Q: The target is a PD-(D/E)XK nuclease family transposase.

Target sequence: MKTISLNGKDFSLKYTLRAFFVFETISGYPFQFGKMLDEFLLFYSFLLASNQELFKMEFEEFIELCENDLTLFEQFKEFILDEIKLRSQSAGNDVKKKKVTTRKRKP

Starting nanobody, numbered sequentially: QVQLQESGGGLVQAGGSLRLSCAASGRTSSLLFMGWFRQAPGKEREFVTAIFWHGGFANYADSVKGRFTISRDNAKNTAYLQMNSLKPEDTAVYYCAGESSYKPLPVEFFSYWGQGTQVTVSS

Folding the sequences together gives this model.
């Protein structure tokens, strides 16, 4: 779990399947890296999933916040990379069978 | 509880246009998606389009892409379906639908349904 501040208010980021379900429900397709709009929508979806009724913002308003504070998206990217790294290390720690499915070296 | 009421159906010639409306009432603050399904005689109900209520993201069935546009007016709790370049195969009962939860893909069920409005496209 990680905390991020938007306009002086703290919100949670939790790495959950629900966050990816929120993305898929809104966009109509599963998330993949590479499209900038999709990466911002993923960030928005994580905020929706992690904060429920506490995070209420139109997507356009959210994008404007991100444009005015470039550290917001960078904090989200760091959170995602840290969670991916942690999960890869945990899988390798307990059982080695997950290594055959790695798609790329960690950035 | 959310109630949905469609309007705007009718008879139109091929190539024509219609605009459907769906007014939501009741506990509408929980709505996350509104959309349209349709059912032609002898066929199963099929997805047409849906819109995310808080961001304007819309999804369309391939058969209507480029011809139909969904839009929303959150202040009136109303969704609109603009149907252009209508074809006889668009003839169906059109149902407004609403959903208050995020669901795993693919999503083929909505929790709330209207009574339906007939759209008939003549040759």
């Amino acid at each position: 779990m990680k905390t991020i501040s938007l306009n002086g208010k703290d919100f949670s980021l939790k790495y959950t399947l629900r966050a990816f379900f929120v993305f898929e429900t809104i966009s109509g397709y599963p998330f993949q890296f590479g499209k900038m709009l999709d990466e911002f929508l993923l960030f928005y979806s994580f905020l929706l999933a992690s904060n429920q009724e506490l995070f209420k913002m139109e997507f356009e308003e959210f994008i404007e916040l991100c444009e005015n504070d470039l550290t917001l998206f960078e904090q989200f990217k760091e959170f995602i990379l840290d969670e991916i790294k942690l999960r890869s290390q945990s899988a390798g720690n307990d059982v080695k069978k997950k290594k055959v499915t790695t798609r790329k070296r960690k950035p | 509880q959310v109630q949905l009421q469609e309007s705007g159906g009718g008879l139109v010639q091929a190539g024509g246009s219609l605009r459907l409306s769906c007014a939501a009432s009741g506990r509408t603050s929980s709505l996350l998606f509104m959309g349209w399904f349709r059912q032609a005689p002898g066929k199963e109900r099929e997805f047409v389009t849906a819109i995310f209520w808080h961001g304007g993201f819309a999804n369309y069935a391939d058969s209507v892409k480029g011809r139909f546009t969904i839009s929303r007016d959150n202040a009136k709790n109303t969704a609109y379906l603009q149907m252009n370049s209508l074809k006889p195969e668009d003839t169906a009962v059109y149902y407004c639908a609403g959903e208050s939860s995020y669901k795993p893909l693919p999503v083929e069920f909505f929790s709330y349904w209207g009574q339906g409005t007939q759209v008939t496209v003549s040759s």

A: All structures and binding effects discussed here are computed predictions rather than measurements.

Q: What comes of mutating the binder's lysine 103 to threonine and leucine 105 to arginine, in CDR3?

A: The candidate scores below the starting design, which remains the template. Thr103 preserves a backbone hydrogen bond to target Thr25, but Arg105 gives up leucine's packing against target Glu24, and the binder shifts. Despite their opposite charges, no salt bridge forms.

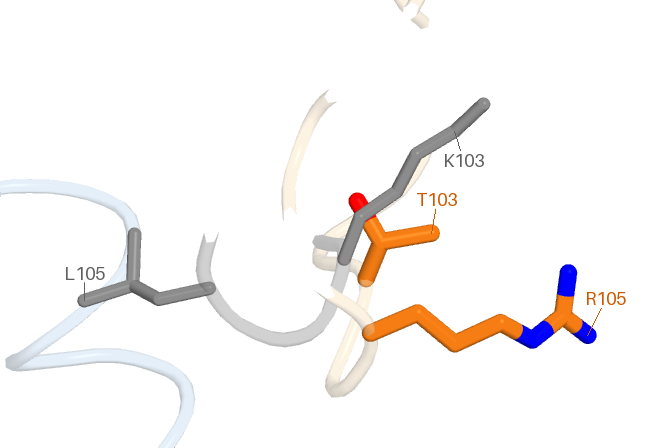
Leucine 105 to arginine and lysine 103 to threonine, with the old binder overlaid on the new pose: old side chains gray, new ones orange, and target residues, otherwise blue, too distant to draw. Dashes in these pictures mark polar contacts in a single prediction; some don't hold up in repeat predictions, and the text doesn't count them.

Q: And tyrosine 102 to alanine with lysine 103 to leucine?

A: That is predicted to be severely damaging. Tyr102 lies against the target's helical Val22, Thr25 and Ile26, whereas the candidate has no reliable placement. Losing the ring is a plausible cause, though both positions change.

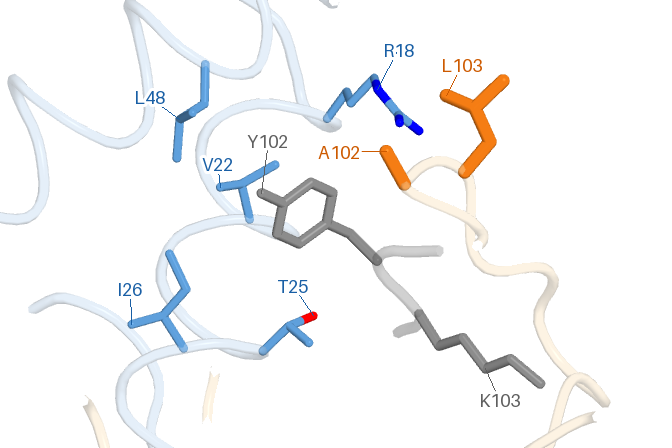
Tyrosine 102 to alanine and lysine 103 to leucine, overlaid on the earlier pose by target Val22, Thr25 and Ile26.

Q: What about serine 101 to aspartate, proline 106 to arginine and phenylalanine 109 to tyrosine?

A: This candidate scores above the template and replaces it. None of these CDR3 positions previously holds a steady contact, and only Asp101 gains one, a salt bridge to target Arg18. Elsewhere, binder Asn74 gains a hydrogen bond to target Glu58, while Lys103 and Pro104 release target Thr25 and Phe21. The charge pair may explain the gain, but it is not isolated.

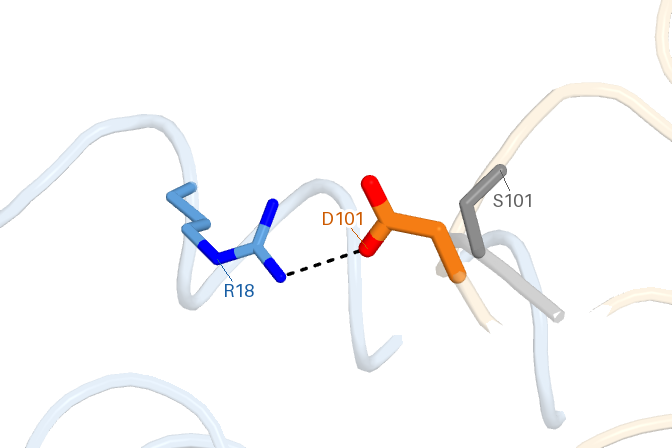
Serine 101 to aspartate, with target Arg18.

Q: How do serine 29 to aspartate in CDR1 and histidine 54 to proline in CDR2 fare?

A: They score far below the template. His54 makes backbone hydrogen bonds with target Tyr44 and Phe59, which proline merely grazes. Binder Phe52 also moves from target Tyr44 to Leu48. Position 29 has no lasting contact either way.

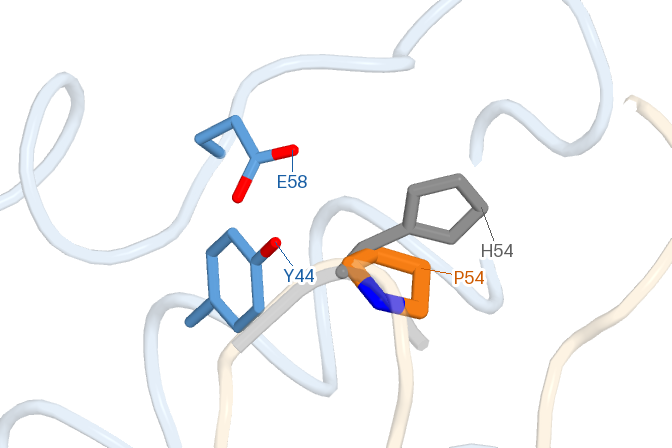
Histidine 54 to proline, with target Tyr44 and Glu58.

Q: What does leucine 105 to phenylalanine do?

A: It is predicted to be advantageous and joins the template. Leucine only brushes target Thr25, while phenylalanine rests against it, probably because the larger ring spans the gap.

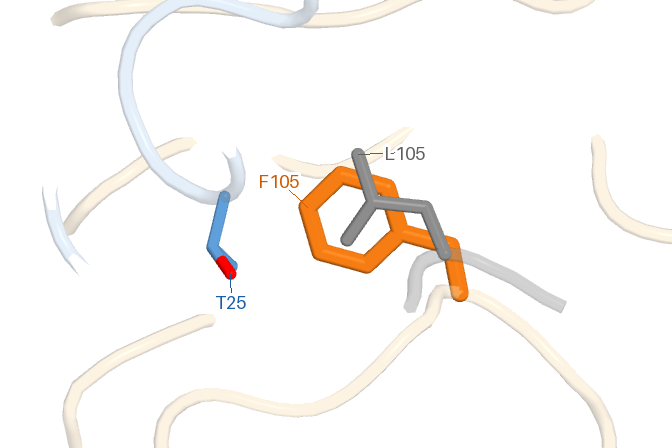
Leucine 105 to phenylalanine, beside target Thr25.

Q: And phenylalanine 57 to tryptophan in CDR2, with tyrosine 102 to phenylalanine?

A: The pair scores level with the template, which stays. Trp57 still covers target Ile26, Leu41 and Phe59, and Phe102 keeps tyrosine's partners, so these aromatic rings appear interchangeable here.

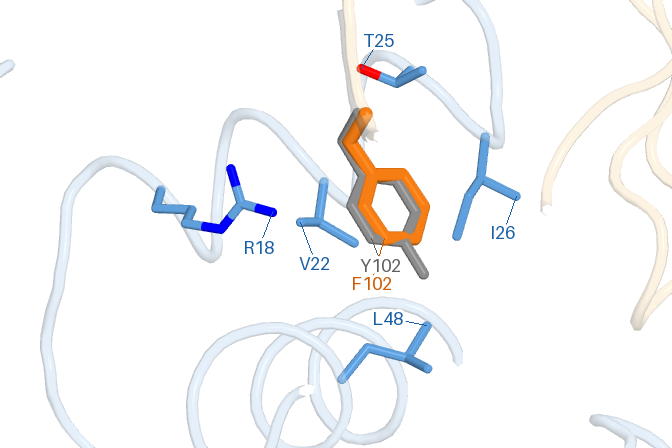
Tyrosine 102 to phenylalanine, near target Val22, Thr25 and Ile26.

Q: What about histidine 54 to proline alone?

A: It is predicted to be damaging. The main-chain hydrogen bond with target Phe59 gives way to glancing contact. Proline's rigid ring may hinder that pairing in this template.

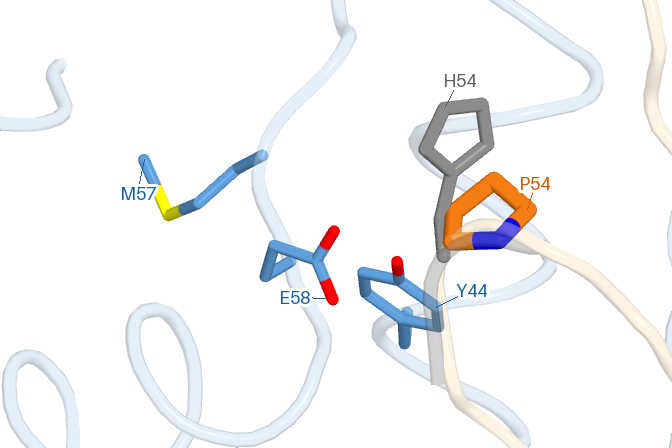
Histidine 54 to proline, near target Tyr44, Met57 and Glu58.

Q: How does leucine 32 to tyrosine in CDR1 fare with tyrosine 102 to phenylalanine?

A: This scores above the template, and both mutations carry forward. Unlike leucine, Tyr32 just reaches target Leu48 and Gln52. Phe102 retains its position's contacts and adds target Leu48. Since Phe102 brings no gain in its earlier pairing, Tyr32 or the combination may be responsible.

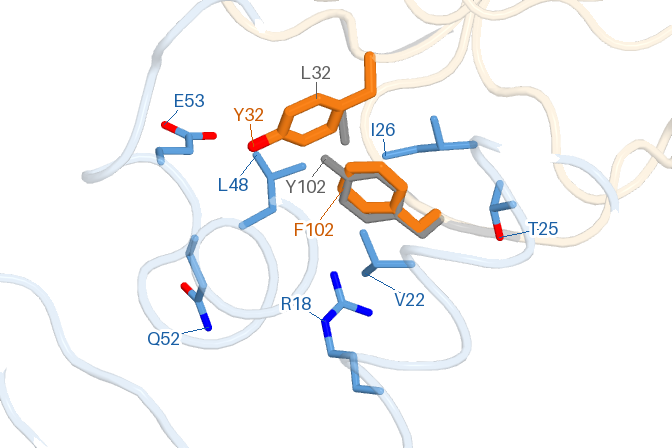
Tyrosine 102 to phenylalanine and leucine 32 to tyrosine, with target Val22, Leu48 and Gln52.

Q: What happens with histidine 54 to proline, phenylalanine 57 to tryptophan and, in CDR3, serine 100 to aspartate?

A: The candidate scores below the template. Pro54 keeps the backbone bond with target Phe59 this time but loses histidine's packing against target Glu58. Trp57 has unchanged partners, and position 100 stays out of steady contact.

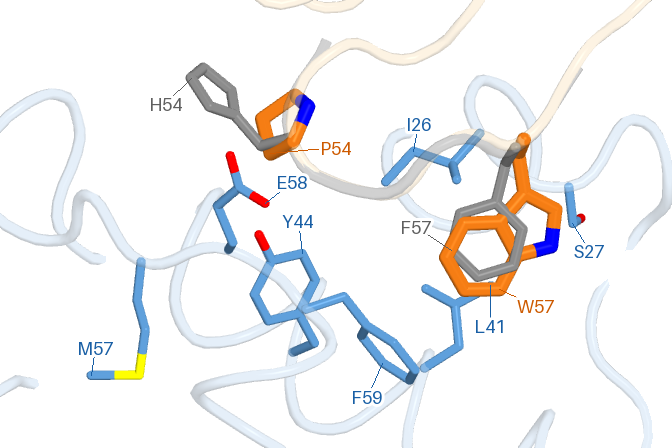
Phenylalanine 57 to tryptophan and histidine 54 to proline, with target Ile26, Leu41, Glu58 and Phe59.

Q: And histidine 54 to tyrosine, aspartate 101 to tyrosine and phenylalanine 102 to leucine?

A: Together they are predicted to be highly damaging. Tyr54 trades target Glu58 for Lys56, and Tyr101 forfeits the salt bridge. Leu102 gains a backbone hydrogen bond to target Arg18 but leaves target Thr25 and Ile26, while binder Phe105 also disengages. Any of these losses could contribute.

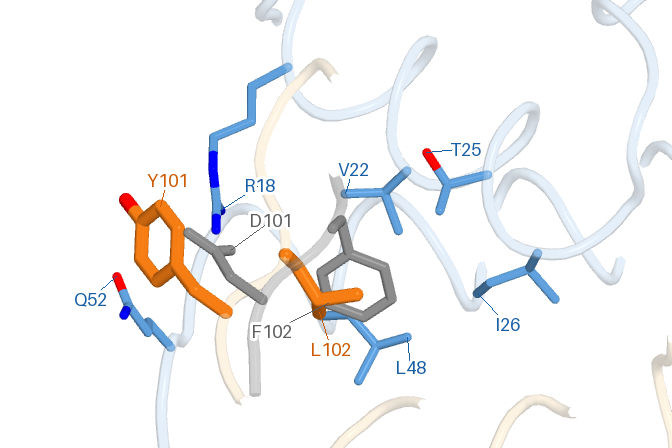
Phenylalanine 102 to leucine and aspartate 101 to tyrosine, with target Arg18, Val22 and Gln52.

Q: What does phenylalanine 102 to leucine do by itself?

A: It scores far below the template. Leucine still meets target Val22 and Leu48 but misses Thr25 and Ile26 on the target helix. Hydrophobicity alone seems insufficient without a broad, flat ring to span the patch.

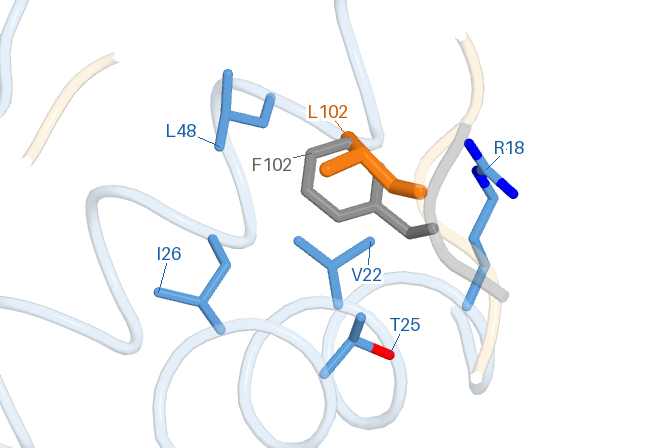
Phenylalanine 102 to leucine, among target Val22, Thr25, Ile26 and Leu48.

Q: How about histidine 54 to proline with phenylalanine 57 to tryptophan?

A: The pair is predicted to be tolerated, without displacing the template. Pro54 loses target Glu58 but holds the backbone bond. Trp57 adds target Leu37, and binder Tyr32 settles against target Leu48. This extra hydrophobic packing may offset the loss.

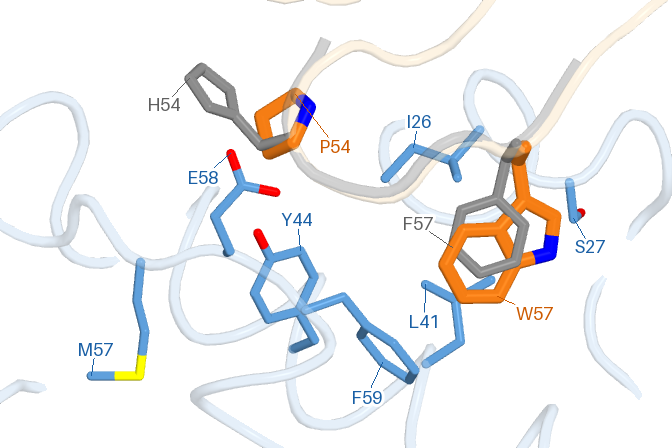
Phenylalanine 57 to tryptophan and histidine 54 to proline, near target Leu41, Tyr44 and Phe59.

Q: And phenylalanine 57 to tryptophan alone?

A: It scores about even, so the template stands. Either ring contacts target Ile26, Leu41 and Phe59, suggesting that phenylalanine already covers this nonpolar surface adequately.

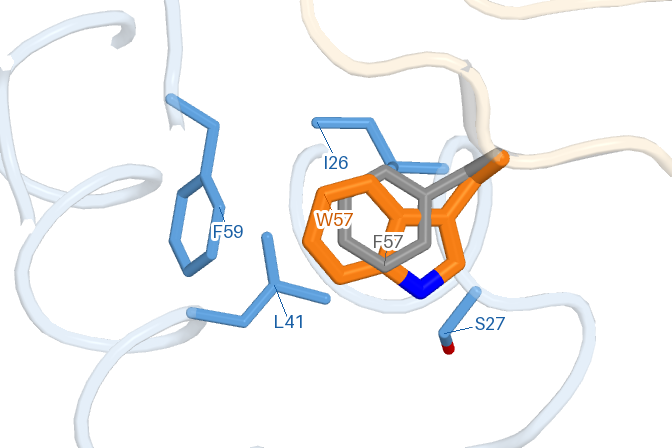
Phenylalanine 57 to tryptophan, with target Ile26, Leu41 and Phe59.

Q: What about serine 29 to aspartate alone?

A: The mutation is predicted to be neutral and is not kept. A faint contact with target Lys56 becomes a backbone hydrogen bond, perhaps worth little more than the bonds to water it replaces.

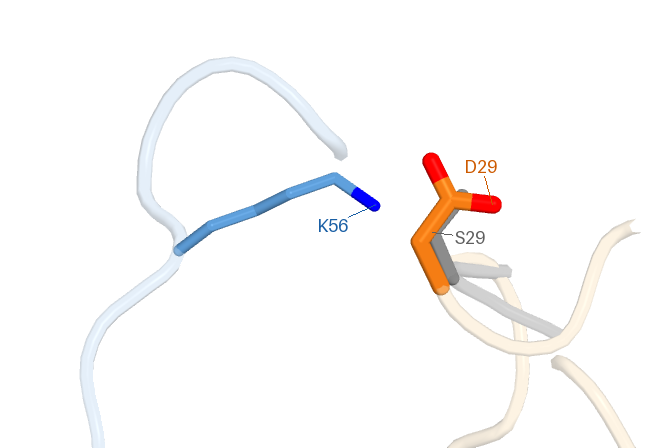
Serine 29 to aspartate, beside target Lys56.

Q: How do histidine 54 to arginine and phenylalanine 102 to threonine fare?

A: They score far below the template. No dependable pose emerges, so the fate of His54's contacts is unclear. Small, polar threonine probably cannot cover the patch beneath Phe102, although arginine may contribute too.

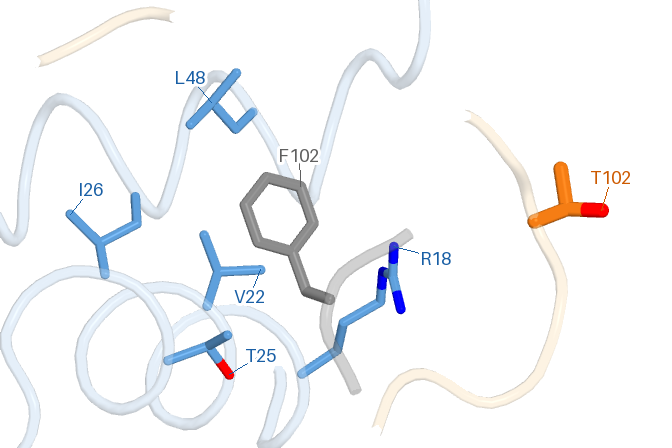
Phenylalanine 102 to threonine, overlaid on the earlier pose by target Val22, Ile26 and Leu48.

Q: And serine 29 to glutamine, phenylalanine 102 to tryptophan and phenylalanine 105 to asparagine?

A: This set is predicted to be very damaging. Both phenylalanines lean on target Thr25 in the template, but the candidate's position is uncertain. Tryptophan might crowd the site, or asparagine might sacrifice packing; the effects cannot be separated.

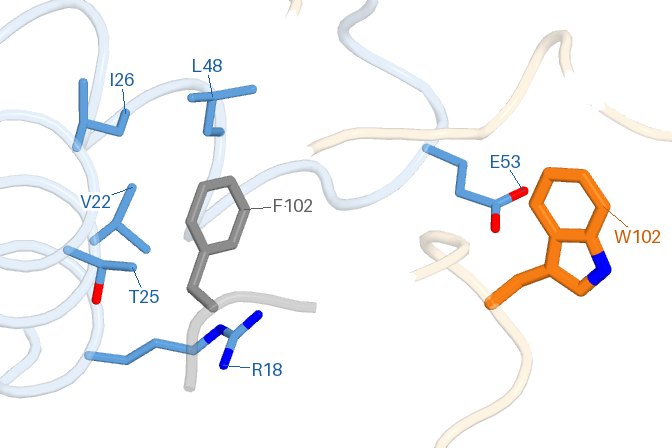
Phenylalanine 102 to tryptophan, overlaid on the earlier pose by target Val22, Thr25 and Leu48.

Q: What does phenylalanine 33 to lysine do in CDR1?

A: It scores far below the template. Phe33 sits against target Thr25 and Ile26, and with lysine the binder cannot be placed convincingly. Swapping a ring for a charge is probably costly on this largely nonpolar surface.

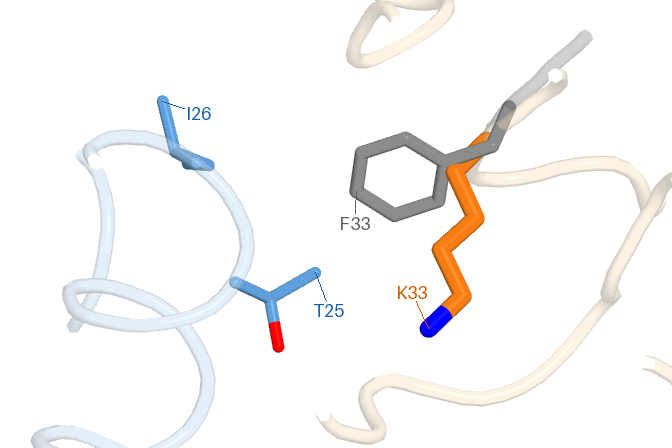
Phenylalanine 33 to lysine, overlaid on the earlier pose by target Thr25 and Ile26.

Q: What about histidine 54 to proline with valine 107 to glutamate in CDR3?

A: The pair is predicted to be damaging. Pro54 again keeps the backbone bond and loses target Glu58, while neither residue at 107 steadily touches the target. The contacts leave glutamate's share unexplained.

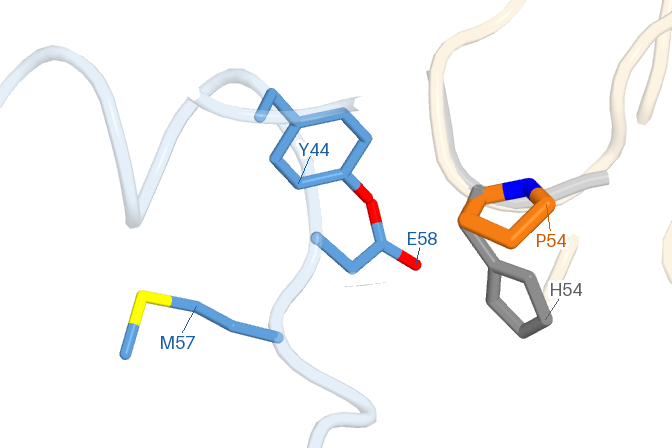
Histidine 54 to proline, beside target Tyr44, Met57 and Glu58.

Q: Which design comes out best?

A: The current template, which scores far above the start and has a confidently predicted interface. It carries Tyr32, Asp101, Phe102, Phe105, Arg106 and Tyr109.

Final sequence: QVQLQESGGGLVQAGGSLRLSCAASGRTSSLYFMGWFRQAPGKEREFVTAIFWHGGFANYADSVKGRFTISRDNAKNTAYLQMNSLKPEDTAVYYCAGESDFKPFRVEYFSYWGQGTQVTVSS

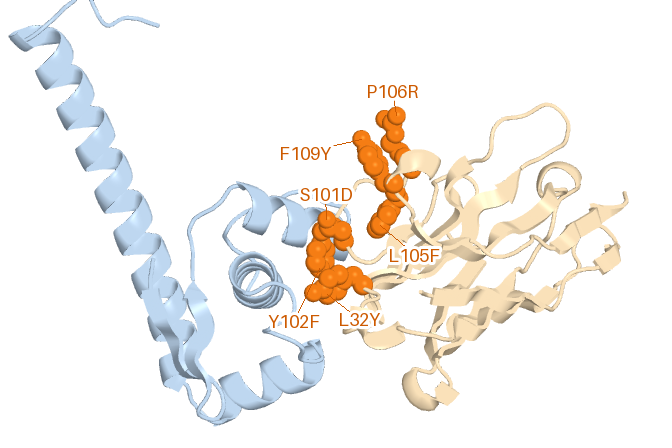
The final complex, with the target pale blue, the binder pale orange and the changed side chains as orange spheres.

Q: What does this target want from a binder?

A: The predictions favor aromatic rings around target Thr25 and Ile26, supplied by binder Phe33, Phe52, Phe57, Phe102 and Phe105. Position 102 suits phenylalanine or tyrosine, 57 accepts phenylalanine or tryptophan, and 105 prefers phenylalanine to leucine.

Polar contacts surround this core in the favored model. Binder Asp101 pairs with target Arg18, framework Arg72 and Asn74 hold target Glu58, and binder Asn59 bonds to the backbone of target Thr25, Ile26 and Gly28. Binder His54 rests on target Glu58 and pairs its backbone with target Phe59.

The predictions argue against lysine at 33, small or aliphatic residues at 102 and, in most combinations, proline at 54. Tryptophan at 102 is also suspect, though it appears only alongside other mutations.